A tryptophan on a helix is the landmark of this site on the phage tail assembly chaperone protein (E, or 41 or 14) from Aureimonas phyllosphaerae. With a leucine from a nearby strand, it offers the starting nanobody a hydrophobic patch. All structures and binding effects here are model predictions, not experimental results.

Target: MRIDFTRTLQSINGVPLALEVNEDGTVKTPATLGSVATTAVMAPRVVNGETQAASGPEALRALSLSLRIYEATEPLEITAEDVVYLKERIAEHWTLPIVVGRAWQMLEGA

Starting nanobody: EVQLVESGGGVVQPGGSLRLSCVASRITFELHGMAWYRQTPGNQRDWLATINVNGGTNYADSVKGRFTVSRDNAKNTVYLQMNSLRPEDTALYYCRDVMLGYWGQGTLVTVSS

This is the structural model for those sequences.
Amino acid sequence: MRIDFTRTLQSINGVPLALEVNEDGTVKTPATLGSVATTAVMAPRVVNGETQAASGPEALRALSLSLRIYEATEPLEITAEDVVYLKERIAEHWTLPIVVGRAWQMLEGA
Amino acid sequence: EVQLVESGGGVVQPGGSLRLSCVASRITFELHGMAWYRQTPGNQRDWLATINVNGGTNYADSVKGRFTVSRDNAKNTVYLQMNSLRPEDTALYYCRDVMLGYWGQGTLVTVSS
Repeated sequence: MRIDFTRTLQSINGVPLALEVNEDGTVKTPATLGSVATTAVMAPRVVNGETQAASGPEALRALSLSLRIYEATEPLEITAEDVVYLKERIAEHWTLPIVVGRAWQMLEGA
Repeated sequence: EVQLVESGGGVVQPGGSLRLSCVASRITFELHGMAWYRQTPGNQRDWLATINVNGGTNYADSVKGRFTVSRDNAKNTVYLQMNSLRPEDTALYYCRDVMLGYWGQGTLVTVSS
């Protein structure tokens, strides 16, 4: 699948979700699929409020995928298995419906 | 500009407690992991604690069991509760926005008898 990780996540009304705003409240730094995805896979997992150590294979997978996403300026070819992985990690980390839902839409081809 | 403003530093006796606060502006705070660092004589900032957007916490071994990080998203504030303070905890304490990498200006904590 080819996924554009530079796409901005939008609120319900179509305005980009802001990571950072200007003094006047306008968006300075929007949340992108890439930033949301890489933050999620590089974060420690938390189970029952407790941080879990990543296995070596999982750490390598997360790092390799994050580097490809970070460097991409064009839609990136990723496997179906990696799409499932990204969706799981995004839902675990972000938990907010607007972030998770928008990211899942983009990862499903919407 | 993003501003992170620490407060709550001061002078305390060994074994005492302090609670540091860090108020963030111009970020959507609930989308940002936050961390605390300290800088001792030697000019290297040492990581102490992180709190993620999902509430997960992680601590450096040197402070585990004595320090507690927490957040109040309604107040755009992250806290560091410091108990059982020791002279070696004397440092300039910084909060950091993990998502975008901004730093605060720091608040001084002095632990002396």

Numbering is sequential along each chain, with no antibody scheme. The patch, target Trp94 and Leu19, meets binder Leu31 and Met99.

## Round 1: V53P

Binder Val53 in CDR2 rests against target His93 and Trp94. With proline there, the design is expected to be a far weaker binder, and no reliable bound arrangement emerges. Proline removes a backbone NH and restricts the chain, which may distort the loop.

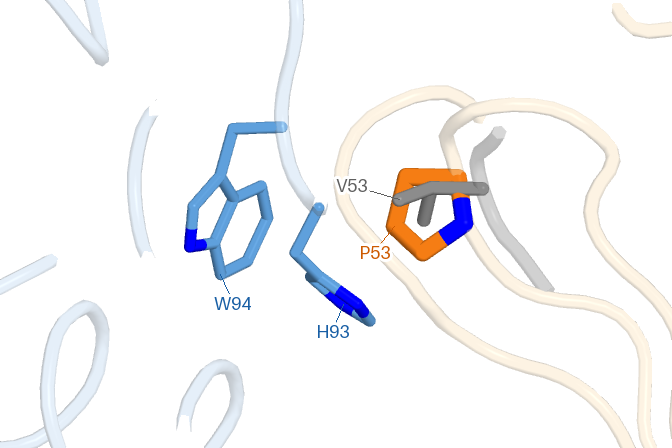
V53P beside target His93 and Trp94, with the old side chain gray, the new one orange and target residues blue. These views use one predicted model apiece and draw its polar contacts as dashes; the text follows the consensus of the predictions, so the two can differ.

## Round 2: N58G

Binder Asn58 in CDR2 only grazes target Thr51. Glycine is expected to help, and it joins the baseline. It hardly touches Thr51 either, but binder Thr57 now pairs its backbone with those of target Gly49 and Thr51, and binder Asn54 hydrogen-bonds to the backbone of target Glu92. Glycine's flexibility probably lets its neighbours settle.

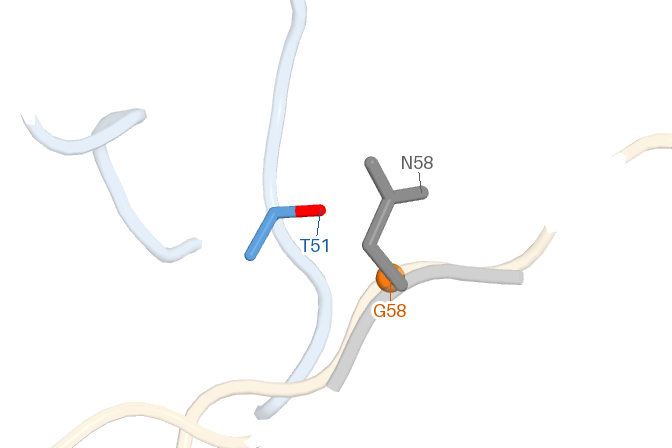
N58G beside target Thr51.

## Round 3: G56P

Binder Gly56 in CDR2 lightly brushes target Val46, Gly49 and Thr51. Proline underperforms badly in silico. The nanobody can no longer be placed with confidence, perhaps because the ring forbids a backbone shape that glycine allows.

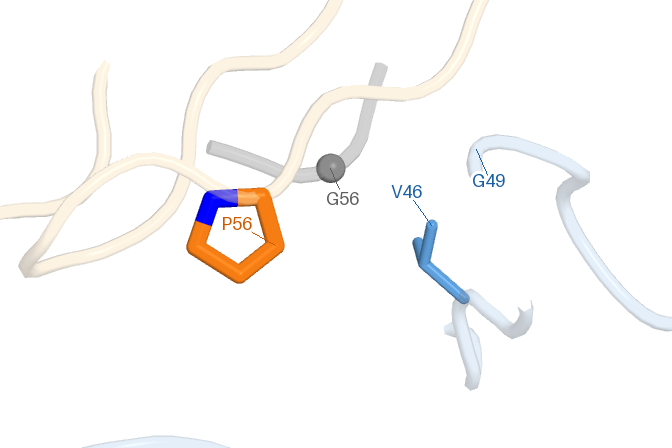
G56P with target Val46 and Gly49.

## Round 4: R26L

Binder Arg26 in CDR1 lies against target Glu23, forms a salt bridge with it, and pairs backbones with target Val21. Leucine outperforms it in silico and is carried forward. The salt bridge goes, but Leu26 keeps the backbone bond and rests on Val21 as well as Glu23. Exposed salt bridges often contribute little, so the added nonpolar contact may be worth more.

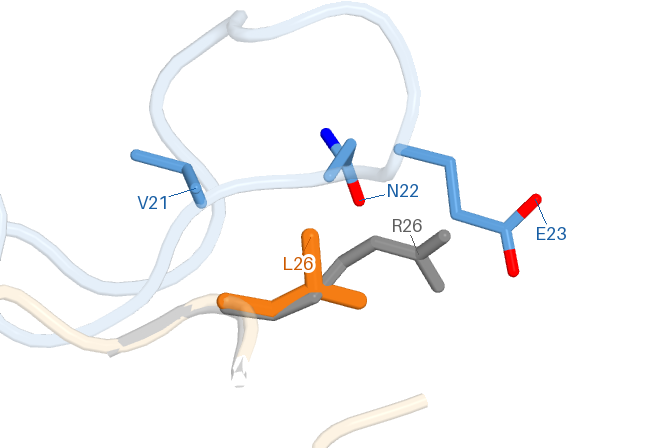
R26L with target Val21, Asn22 and Glu23.

## Round 5: M99Y

Binder Met99 in CDR3 nestles among target Leu19, Thr39 and Trp94. Tyrosine is expected to hurt a great deal. It keeps those partners and adds hydrogen bonds to the side chain and backbone of target Ser35, so the contacts don't explain the drop. Possibly a rigid ring fits less comfortably than flexible methionine.

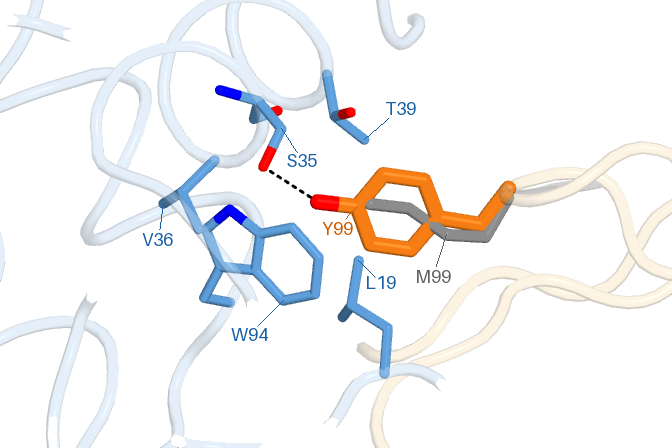
M99Y among target Leu19, Ser35, Thr39 and Trp94.

## Round 6: N52L

Binder Asn52 in CDR2 sits against target His93. The leucine version is expected to be a stronger binder and becomes the baseline. Leu52 contacts target Pro44 and Thr51 instead, while binder Val53 loses touch with His93. The proline ring and threonine methyl group plausibly suit a nonpolar partner.

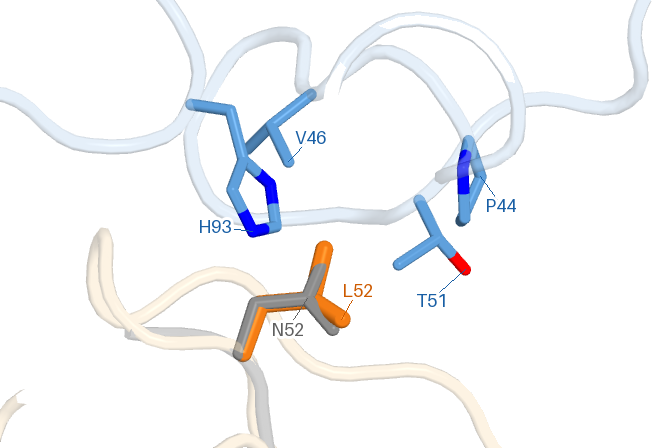
N52L with target Pro44, Val46, Thr51 and His93.

## Round 7: T28N

Binder Thr28 in CDR1 hydrogen-bonds to the backbone of target Ala18 and pairs backbones with target Leu19. Asparagine performs about the same in silico, so threonine stays. Those bonds persist, which probably matters more than the new contacts of Asn28 with Leu19 and of binder Glu30 with target Leu96.

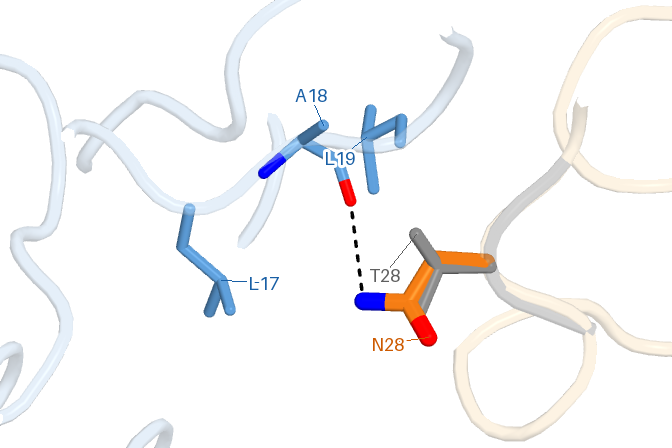
T28N alongside target Leu17, Ala18 and Leu19.

## Round 8: V53M

In the current baseline, binder Val53 leans on target Trp94. Methionine is expected to make a much weaker binder. It reaches target His93 too, but binder Leu52 loses target Thr51, and binder Leu100 loses target Leu19. The longer side chain may push other parts of the interface out of place.

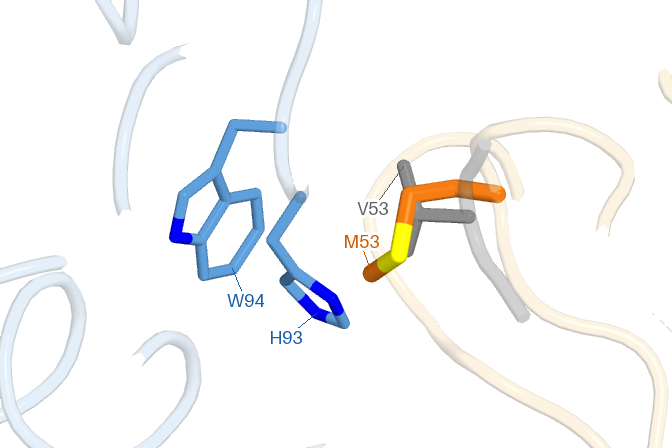
V53M against target His93 and Trp94.

## Round 9: T57Q

Binder Thr57 in CDR2 makes main-chain hydrogen bonds with target Gly49 and Thr51. Glutamine is expected to make little difference and is not adopted. The pairing survives, with further backbone hydrogen bonding involving Thr51, suggesting that this position works mostly through its main chain.

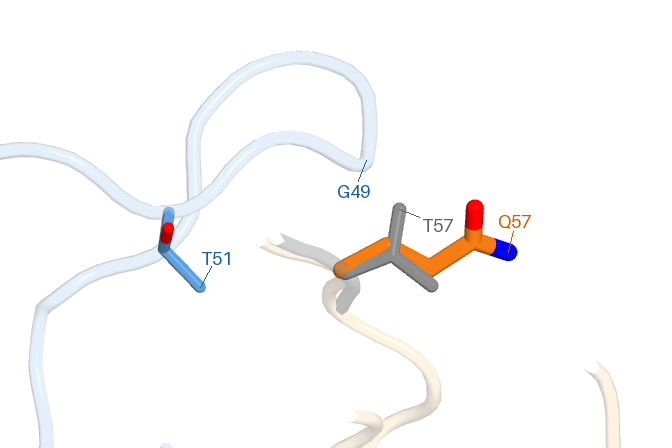
T57Q with target Gly49 and Thr51.

## Round 10: G56L

Leucine replaces binder Gly56, which skims target Val46, Gly49 and Thr51. The edit underperforms by a wide margin in silico. Leu56 presses on Val46 and binder Val53 regains target His93, but binder Thr57 loses its backbone pairing and binder Leu52 parts from Thr51. The bulk seems to wedge the binder and target loops apart.

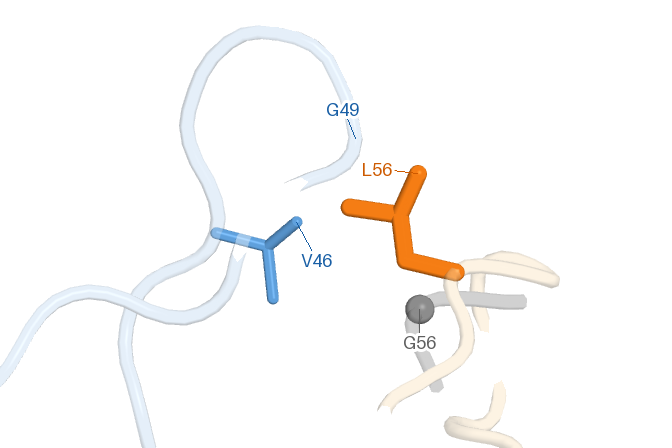
G56L near target Val46 and Gly49.

## Round 11: L52R

Binder Leu52 lies against target Pro44 and Thr51. Arginine here is expected to hurt severely. It hydrogen-bonds to Thr51 but gives up leucine's packing. Binder Thr57's backbone pairing also disappears, as does a backbone hydrogen bond from binder Glu1 to target Glu23. A long, charged side chain likely fits poorly on this small nonpolar surface.

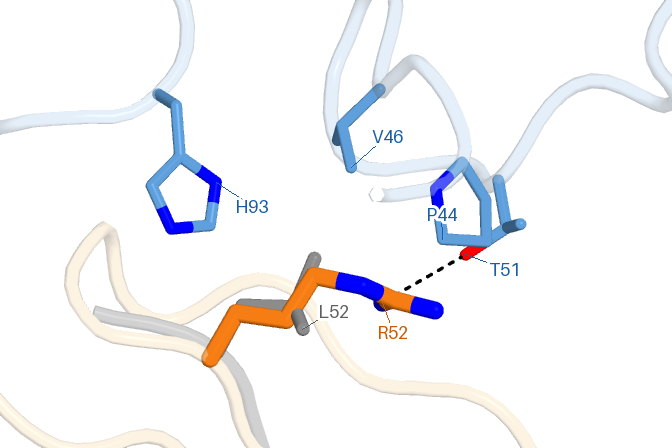
L52R with target Pro44, Val46, Thr51 and His93.

## Round 12: G56A

This edit adds a methyl group to binder Gly56, which is in faint contact with target Val46, Gly49 and Thr51. The result is expected to be a weaker binder, though less drastically than with proline or leucine. Ala56 touches Val46, and the neighbouring backbone pairing survives. Even a methyl may crowd the spot or strain a glycine-friendly turn.

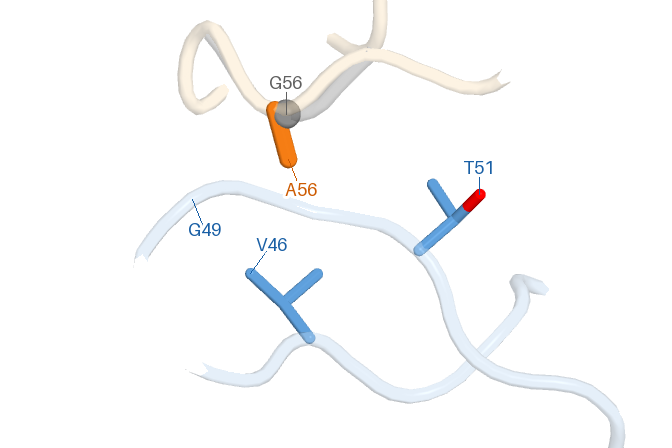
G56A near target Val46, Gly49 and Thr51.

## Round 13: L100E

Binder Leu100 in CDR3 covers target Leu19 and Glu20. In silico, glutamate underperforms it heavily. Glu100 scarcely reaches either residue, binder Glu1 loses its bond to target Glu23, and binder Leu26 loses its packing against target Val21. Lost hydrophobic cover and repulsion from Glu20 are the likely causes.

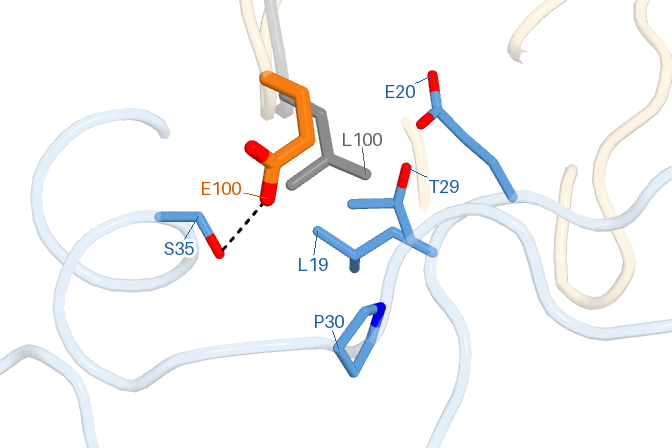
L100E near target Leu19 and Glu20, with the old binder overlaid on the new pose.

## Round 14: G56V

Binder Gly56, at the fringe of target Val46, Gly49 and Thr51, becomes valine. This is expected to hurt greatly. As with leucine, it contacts Val46 and binder Val53 regains target His93, while binder Thr57's pairing and Leu52's contact with target Thr51 vanish. There appears to be too little room for a side chain.

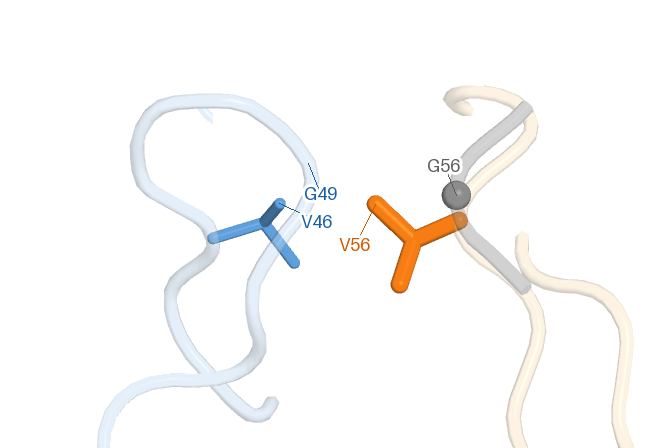
G56V beside target Val46 and Gly49.

## Round 15: V53Y

Tyrosine replaces binder Val53, which abuts target Trp94. The design is expected to be a far weaker binder. Tyr53 contacts target His93, Trp94 and Thr95, and hydrogen-bonds to Thr95 and the Leu96 backbone. However, binder Asn54 and Glu1 lose their bonds to target Glu92 and Glu23, respectively. As with methionine, accommodating a larger residue seems to cost more than it gains.

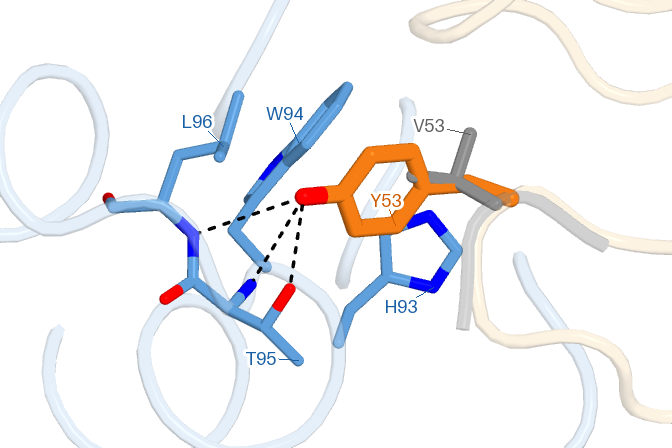
V53Y with target His93, Trp94, Thr95 and Leu96.

## Round 16: L100D

Binder Leu100, resting on target Leu19 and Glu20, becomes aspartate. It underperforms sharply in silico. Asp100 finds no lasting partner, the nanobody shifts on the target, and binder Glu1 loses its bond to target Glu23. Together with the glutamate result, this suggests that an acid is a poor match beside Leu19 and Glu20.

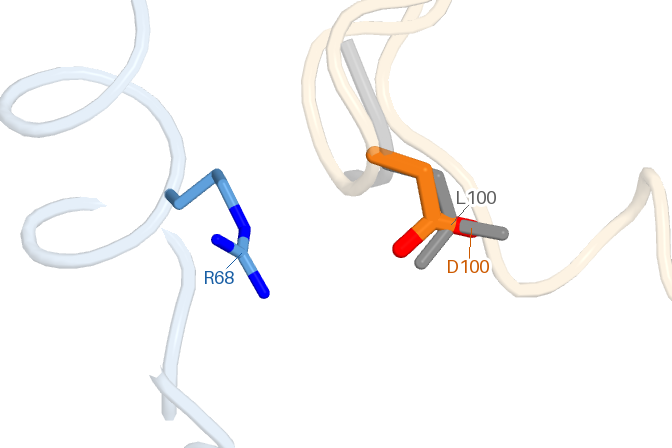
L100D and target Arg68, with the old binder overlaid on the new pose.

## What the predictions favor

The best design combines R26L, N52L and N58G, and is expected to be a far stronger binder than the start, with a confidently predicted interface.

Final nanobody: EVQLVESGGGVVQPGGSLRLSCVASLITFELHGMAWYRQTPGNQRDWLATILVNGGTGYADSVKGRFTVSRDNAKNTVYLQMNSLRPEDTALYYCRDVMLGYWGQGTLVTVSS

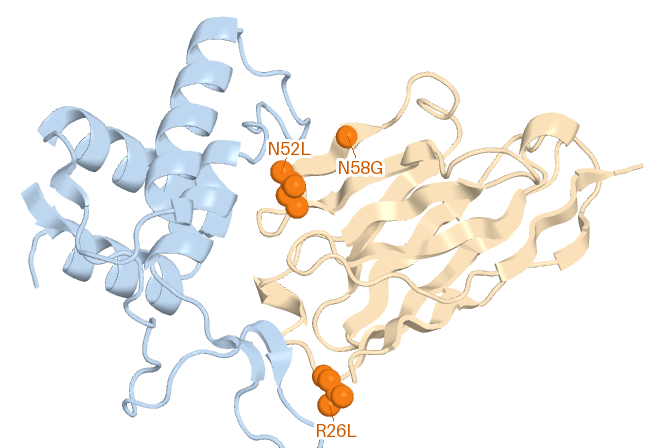
The final complex, with the target pale blue, the binder pale orange and side chains that differ from the start as orange spheres.

The predictions favor nonpolar cover over target Leu19 and Trp94, supplied by binder Leu31, flexible Met99, Leu100 and compact Val53. They also favor leucine at binder position 26, against target Val21, and at 52, against target Pro44 and Thr51.

Backbone pairing holds the flanks: binder positions 26 and 28 pair with target Val21 and Leu19, and position 57 with target Gly49 and Thr51. Positions 28 and 57 each tolerate the polar substitute tried, while glycine is preferred at 56 and 58.

In the binder, the predictions argue against acids at 100, arginine at 52, tyrosine at 99, proline or bulky residues at 53, and side chains at 56. Extra local contacts are a poor trade here when they displace the surrounding hydrogen bonds and packing.